The target is a WWE domain-containing protein from Mucorineae.

Target sequence: MAIQWVYANGSIWTIFDKNTQQQIEALWSKHTSGWIQSSSFRGPVFVDTTQMVLIADGYSCAIARRTT

Starting binder sequence: QSAREALTEKQLENRIEFLEFVRSYRGPKRRFIRFLLRIAESMAEYDPRYRDLLRLIRRLAEREDLSKEEVRRRVTRKIERQIREVERELRRLQ

Predicted starting complex, target first:
Amino acid sequence: MAIQWVYANGSIWTIFDKNTQQQIEALWSKHTSGWIQSSSFRGPVFVDTTQMVLIADGYSCAIARRTT
Amino acid sequence: QSAREALTEKQLENRIEFLEFVRSYRGPKRRFIRFLLRIAESMAEYDPRYRDLLRLIRRLAEREDLSKEEVRRRVTRKIERQIREVERELRRLQ
């Protein structure tokens, strides 16, 4: 079983790059929220693992963890 | 000691990222405050110094008379003070 992290990108779910997924998984597995670095976003990215949302660059979007 | 040092480094990194968010945010005041509250509330569960930040942000949220830039300035100063506190602690652990 593999783990995949996705975010809401308009009407579709988009898969995060591997480095970003690793950072989100580390936060999620520790049941914490925090800042991550992602080349997919400009500026700082805050991941709230309780609400399953990402805050970046003046907006927010839903995130989800999928087993594949 | 290395576990405490690693935790303190993470606390420092988190504040530096928060400061960058605060400095770079370009949306309206209401959304700014909402994001500040959400971030501080989330982090206060793990980091006690965020409780002080959360208290400040809650007071600023009640101040309709303050501009977004005045809110940004006051939050920035508080984060910078906390960074200096965490940096001093990190030096003591090294």

Both the structures and the changes in binding described here come from a computer model that predicts interfaces and scores them; none of it was measured.

The first mutant carried Asn14Asp/Glu17His, both on the binder's helix 1. Asn14 packed on target Trp35 and hydrogen-bonded to it through its backbone, while Glu17 packed on Trp35 and hydrogen-bonded to target Gln37. The mutant was far superior by the score and became the incumbent. Asp14 kept both contacts. His17 kept Trp35 but gave up the bond to Gln37. Removing Glu17's negative charge from beside an aromatic ring may have helped, though the two mutations were not separated.

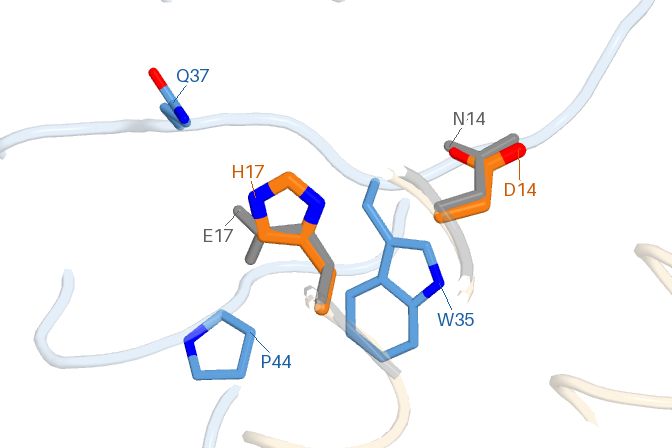
Binder mutations Asn14Asp and Glu17His near target Trp35, Gln37 and Pro44, with old side chains in gray, new ones in orange and target residues in blue. Dashes in these pictures mark polar contacts in a single prediction; the text goes by what most predictions agree on, which may be fewer bonds.

Next came Asp14Gly/Arg31Gln. Asp14 held the backbone hydrogen bond to target Trp35, and Arg31, on helix 2, only grazed target Gly58. Predicted binding was far weaker, and the incumbent stayed. The model could no longer place the binder with confidence, so there are no new contacts to read. Glycine makes helices more flexible, which may have unsettled this stretch of helix 1, but the change at Arg31 came with it.

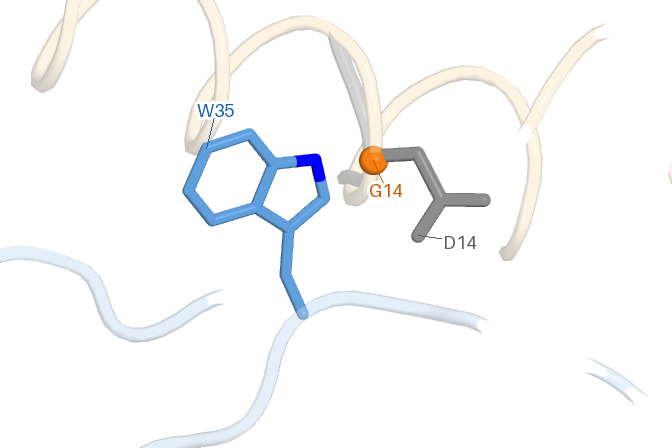
Binder mutation Asp14Gly, laid onto the earlier design's pose, beside target Trp35.

Arg38Phe then tested a large aromatic side chain in the middle of helix 2, where Arg38 packed on target Val53 and Ile55. The mutant was inferior by the score and was not carried forward. Phe38 actually touched more of the target (Pro44, Val45, Phe46, Ile55, Ala56 and Asp57), but the binder sat in a different pose. The contacts alone do not explain the loss; perhaps the greasy ring favored an arrangement that suited the rest of the binder less well.

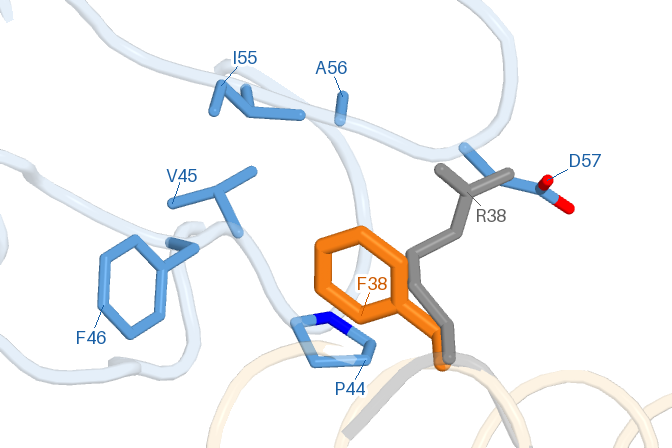
Binder mutation Arg38Phe near target Pro44, Val45, Phe46, Ile55, Ala56 and Asp57, with the old binder laid onto the new pose.

His17Ile put a purely greasy side chain where His17 packed on target Trp35. The mutation was predicted to be very harmful, and the incumbent was kept. No reliable pose came out of the model, so the fate of the Trp35 contact is unknown. Isoleucine's lack of any polar group may be what this position tolerates poorly.

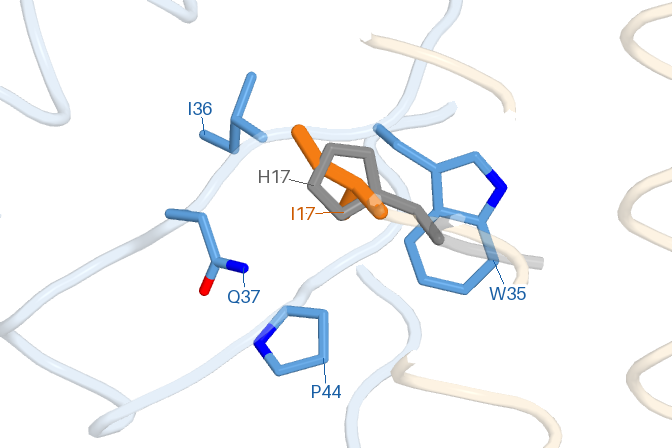
Binder mutation His17Ile near target Trp35, Ile36, Gln37 and Pro44.

The same position changed again in His17Ser/Tyr46Ile. Tyr46, toward the end of helix 2, packed on target His31, Thr32 and Ser33, and its side chain hydrogen-bonded to the backbone of His31. The modelled interaction was about as strong as before, so the incumbent stayed. Ser17 still packed on Trp35, while Ile46 kept only Thr32. Elsewhere, binder Ile39 gained packing on target Ile55, and binder Ser42 exchanged a hydrogen bond to target Ser33 for one to Asp48. These gains may have offset the loss at position 46.

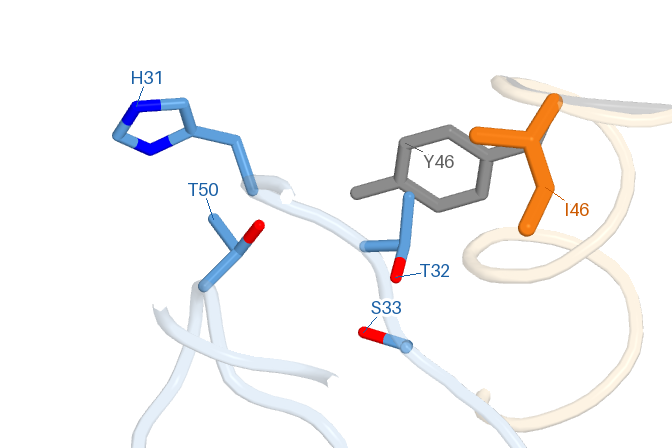
Binder mutation Tyr46Ile near target His31, Thr32, Ser33 and Thr50.

Glu20Asn/Met43Ile altered one residue on each of the two main helices: Glu20 packed on target Pro44, and Met43 on target Phe46. The result was a large predicted loss, and the incumbent was unchanged. Asn20 made no steady contact, whereas Ile43 remained on Phe46. Binder Tyr46 also moved its hydrogen bond from the backbone of His31 to that of Ser33. Asparagine is shorter than glutamate and may not have reached Pro44, but the pair cannot be untangled.

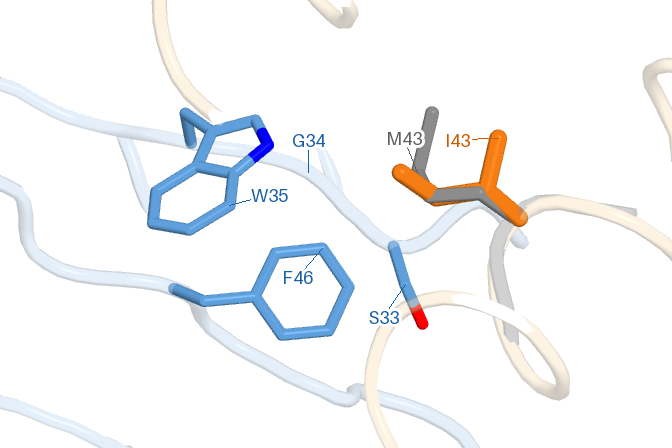
Binder mutation Met43Ile near target Ser33, Gly34, Trp35 and Phe46.

In Phe21Leu/Arg31Ala, the main contact at stake was Phe21, a helix 1 residue packed on target Trp35 and Ile55; Arg31 again only grazed Gly58. Predicted binding was far weaker, and the mutant was dropped. Its pose was too uncertain to interpret. Leucine is greasy but has no aromatic ring to set against Trp35, a plausible cause, although Arg31 had changed too.

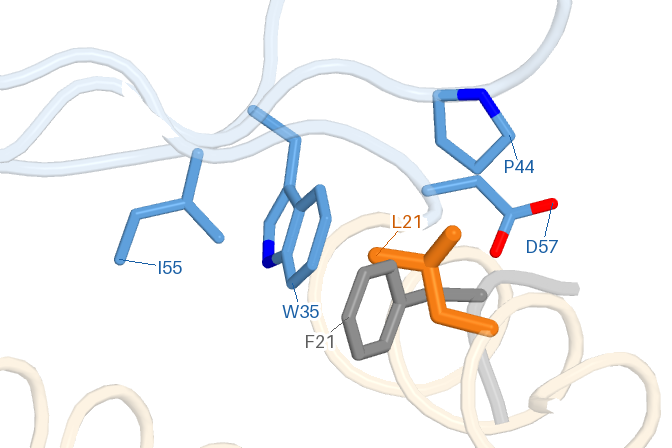
Binder mutation Phe21Leu near target Trp35, Pro44, Ile55 and Asp57.

Arg38His returned to the position where Arg38 packed on target Val53 and Ile55. This mutant was superior by the score and became the new incumbent. His38 held on to both packing contacts and added a hydrogen bond to target Asp48. A side chain that is polar yet partly flat and aromatic probably suits a spot with both greasy and acidic neighbors.

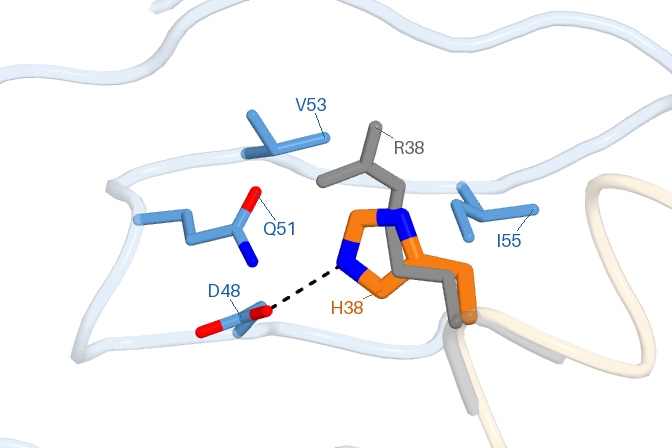
Binder mutation Arg38His near target Asp48, Gln51, Val53 and Ile55.

Phe21Trp/Tyr46Lys followed. Phe21 packed on target Trp35 and Ile55; Tyr46 packed on Thr32 and Ser33 and hydrogen-bonded to the backbone of His31. The modelled interaction got stronger, and this mutant replaced the incumbent. Trp21 kept both of its partners and added a side-chain hydrogen bond to the backbone of Ala56, while Lys46 merely grazed Lys30, His31 and Thr32. Binder His17 gained packing on Pro44, and Ser42 switched its hydrogen bond from Ser33 to Asp48; Asp14 lost its packing on Trp35, and His38 its packing on Val53. Tryptophan's larger, partly polar ring is a likely contributor, but the pair was never split.

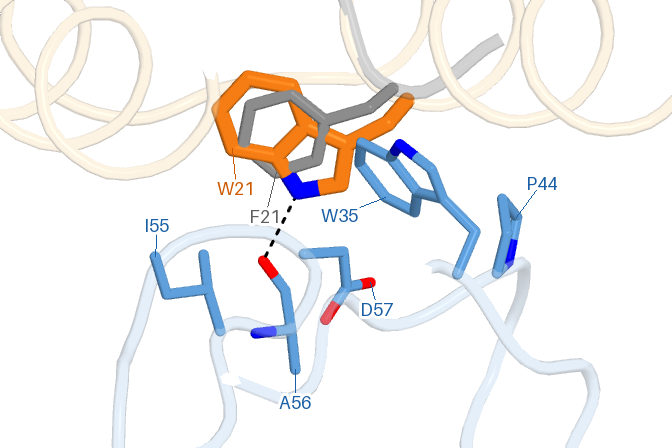
Binder mutation Phe21Trp near target Trp35, Pro44, Ile55, Ala56 and Asp57.

Trp21Ser/Phe35Gly changed two aromatics at once: Trp21, with the contacts just described, and Phe35 on helix 2, which packed on target Ile55, Gly58, Tyr59 and Ser60. The predicted loss was large, and the incumbent stayed. No dependable pose remained. Both replacements are too small to fill the space of an aromatic ring, which probably left the greasy surface poorly covered.

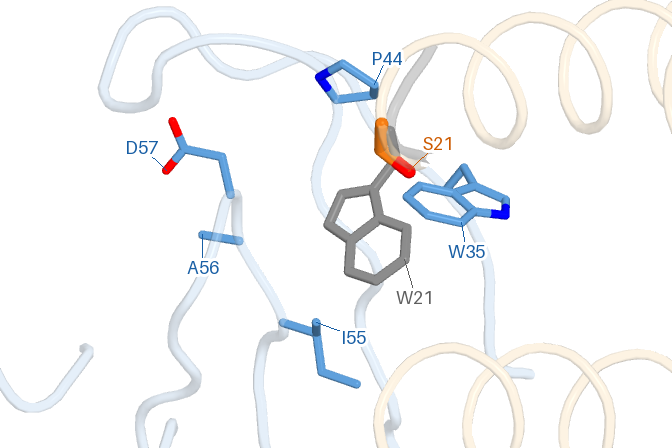
Binder mutation Trp21Ser, laid onto the earlier design's pose, near target Trp35, Pro44, Ile55, Ala56 and Asp57.

Phe18Trp/Phe35Ile paired a helix 1 residue that packed on target Trp35 with the same Phe35. This mutant was far inferior by the score and was set aside. Trp18 still packed on Trp35, but Ile35 kept only Ile55 and Gly58, losing Tyr59 and Ser60. Binder Trp21 also lost Ile55, and binder Tyr50 its hydrogen bond to Trp35. The missing ring at position 35 may be part of the cause, with the bulk at position 18 an alternative.

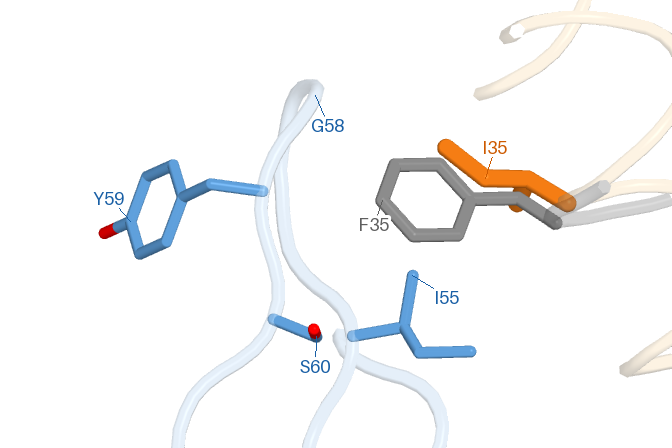
Binder mutation Phe35Ile near target Ile55, Gly58, Tyr59 and Ser60.

Glu20Tyr/His38Ala changed Glu20, which packed on target Pro44, and His38, which packed on Asp48 and Ile55 and hydrogen-bonded to Asp48. Predicted binding was much weaker, leaving the incumbent in place. Tyr20 stayed on Pro44, whereas Ala38 only grazed Ile55. Binder Asp14 regained packing on Trp35, but Tyr50 lost its hydrogen bond there. Alanine can neither hydrogen-bond through its side chain nor cover much surface, a likely but unisolated reason.

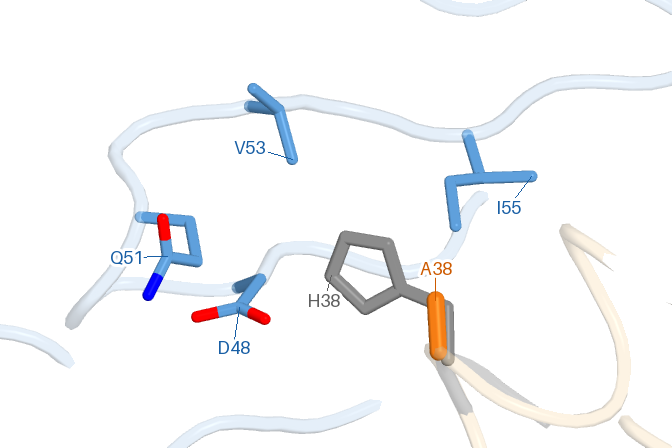
Binder mutation His38Ala near target Asp48, Gln51, Val53 and Ile55.

Tyr25Phe/Arg55Ala removed a hydroxyl from a loop residue packed on target Gly58 and shortened a helix 3 residue with no steady target contact. The pair was predicted to be harmless, with no real gain, so the incumbent stood. Phe25 kept Gly58 and added Asp57. Around it, binder Asp14 packed on Trp35, Arg26 formed a backbone-to-backbone hydrogen bond with Asp57, and Lys46 hydrogen-bonded to Thr32. Against that, Phe35 lost Gly58, Met43 lost Ser33, and Tyr50 lost its bond to Trp35. The ring at position 25 probably matters more than its hydroxyl.

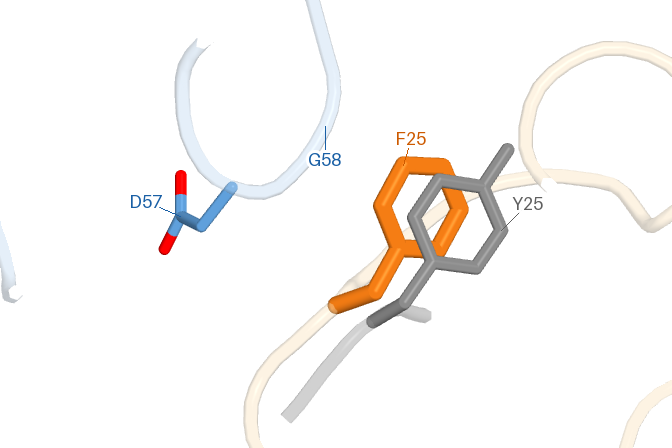
Binder mutation Tyr25Phe near target Asp57 and Gly58.

Ile39Leu was a subtle change on helix 2, where Ile39 packed on target Trp35, Phe46 and Ile55. It was nonetheless predicted to be very harmful, and the incumbent stayed. The pose shifted, and Leu39 had no steady contact. Binder His17 lost Gln37, Glu20 lost Pro44, and Phe35 lost Gly58. Size and greasiness are nearly identical here, so the different branching of the side chain is the likeliest culprit.

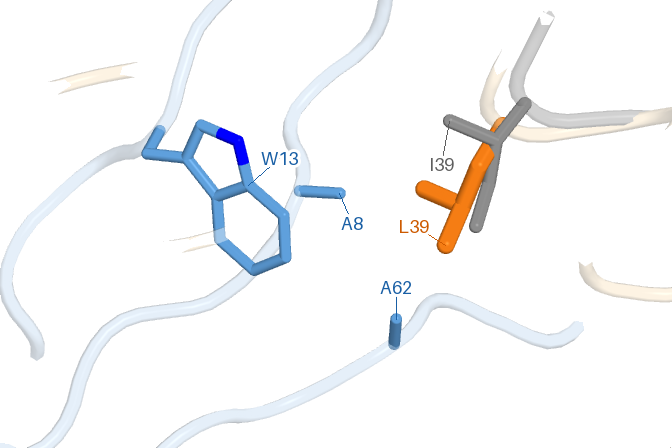
Binder mutation Ile39Leu near target Ala8, Trp13 and Ala62, with the old binder laid onto the new pose.

Phe18Met exchanged an aromatic ring for a flexible, greasy chain at a residue packed on target Trp35. By the score the mutant was level with the incumbent, which was retained. Met18 still packed on Trp35, suggesting that a greasy side chain can serve here without a ring.

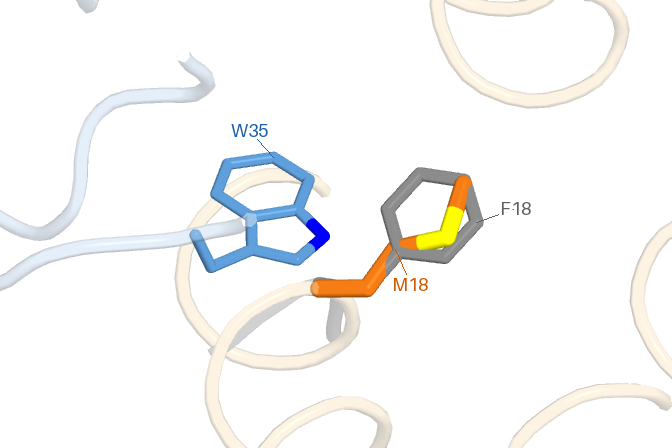
Binder mutation Phe18Met beside target Trp35.

Tyr50Arg acted on helix 3, where Tyr50 hydrogen-bonded to target Trp35. A large predicted loss followed, and the incumbent was kept. The model gave no trustworthy pose. Losing that hydrogen bond is not a sufficient explanation, since Tyr25Phe/Arg55Ala lost it at no predicted cost; swapping an aromatic ring for a positive charge may be the greater disturbance.

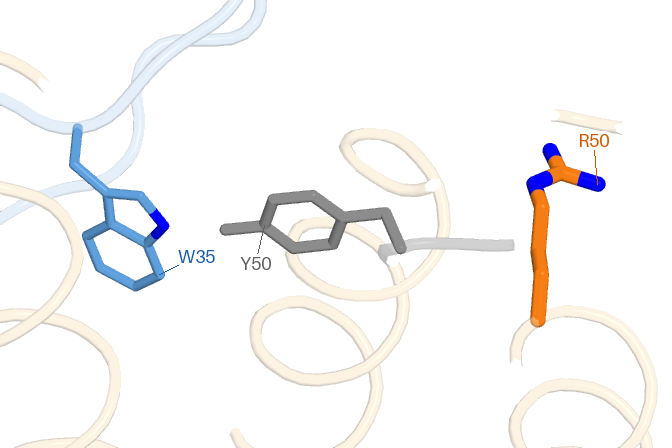
Binder mutation Tyr50Arg, laid onto the earlier design's pose, beside target Trp35.

Glu20Ile replaced a charged side chain packed on target Pro44 with a greasy one. The modelled interaction was essentially unchanged, and the incumbent held its place. Ile20 also packed on Pro44, so the negative charge seems unnecessary for that contact.

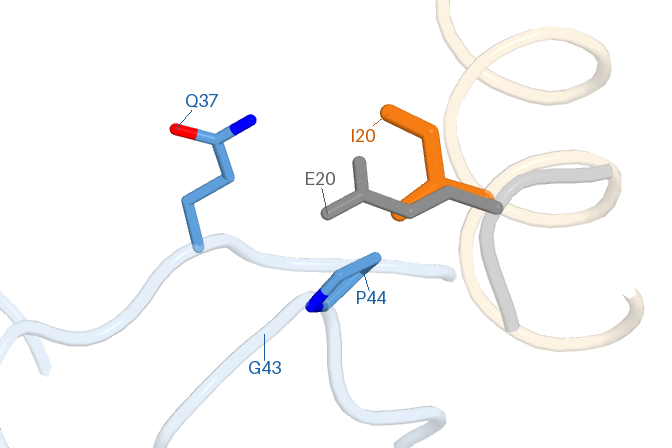
Binder mutation Glu20Ile near target Gln37, Gly43 and Pro44.

The overall best was therefore the Phe21Trp/Tyr46Lys mutant, which also carried Asn14Asp, Glu17His and Arg38His. It was predicted to be far superior to the starting design.

Final binder sequence: QSAREALTEKQLEDRIHFLEWVRSYRGPKRRFIRFLLHIAESMAEKDPRYRDLLRLIRRLAEREDLSKEEVRRRVTRKIERQIREVERELRRLQ

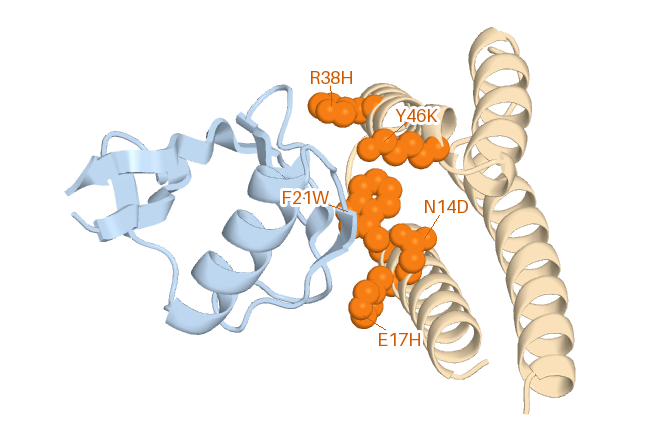
The whole final complex, with the target in pale blue, the binder in pale orange and the side chains that differ from the start as orange spheres.

The predictions favor a binder that covers target Trp35 and Ile55 with well-fitted, mostly aromatic or greasy side chains. Position 21 wants a large aromatic, with tryptophan the best seen; leucine and serine accompanied large losses, each alongside another mutation. Position 35 likewise appears to want phenylalanine, though its replacements were never tested alone. Position 39 needs isoleucine, and even leucine was costly. Position 18 accepts phenylalanine or methionine, while tryptophan there remains in doubt.

Polar side chains have their place too. Histidine suits position 38, between Asp48 and Ile55; phenylalanine was worse there, and alanine was part of a much weaker pair. Position 17 favors histidine, may tolerate serine, and should not be isoleucine. Tyrosine at position 50 is worth keeping, and arginine there is best avoided. Position 20 is more forgiving, since glutamate and isoleucine scored alike, but asparagine lost the contact with Pro44 within a poor pair. Position 46 also looks permissive. Glycine at position 14 is a risk, though that evidence is shared with a change at Arg31. Finally, a longer list of contacts is no guarantee of stronger predicted binding, as Arg38Phe showed.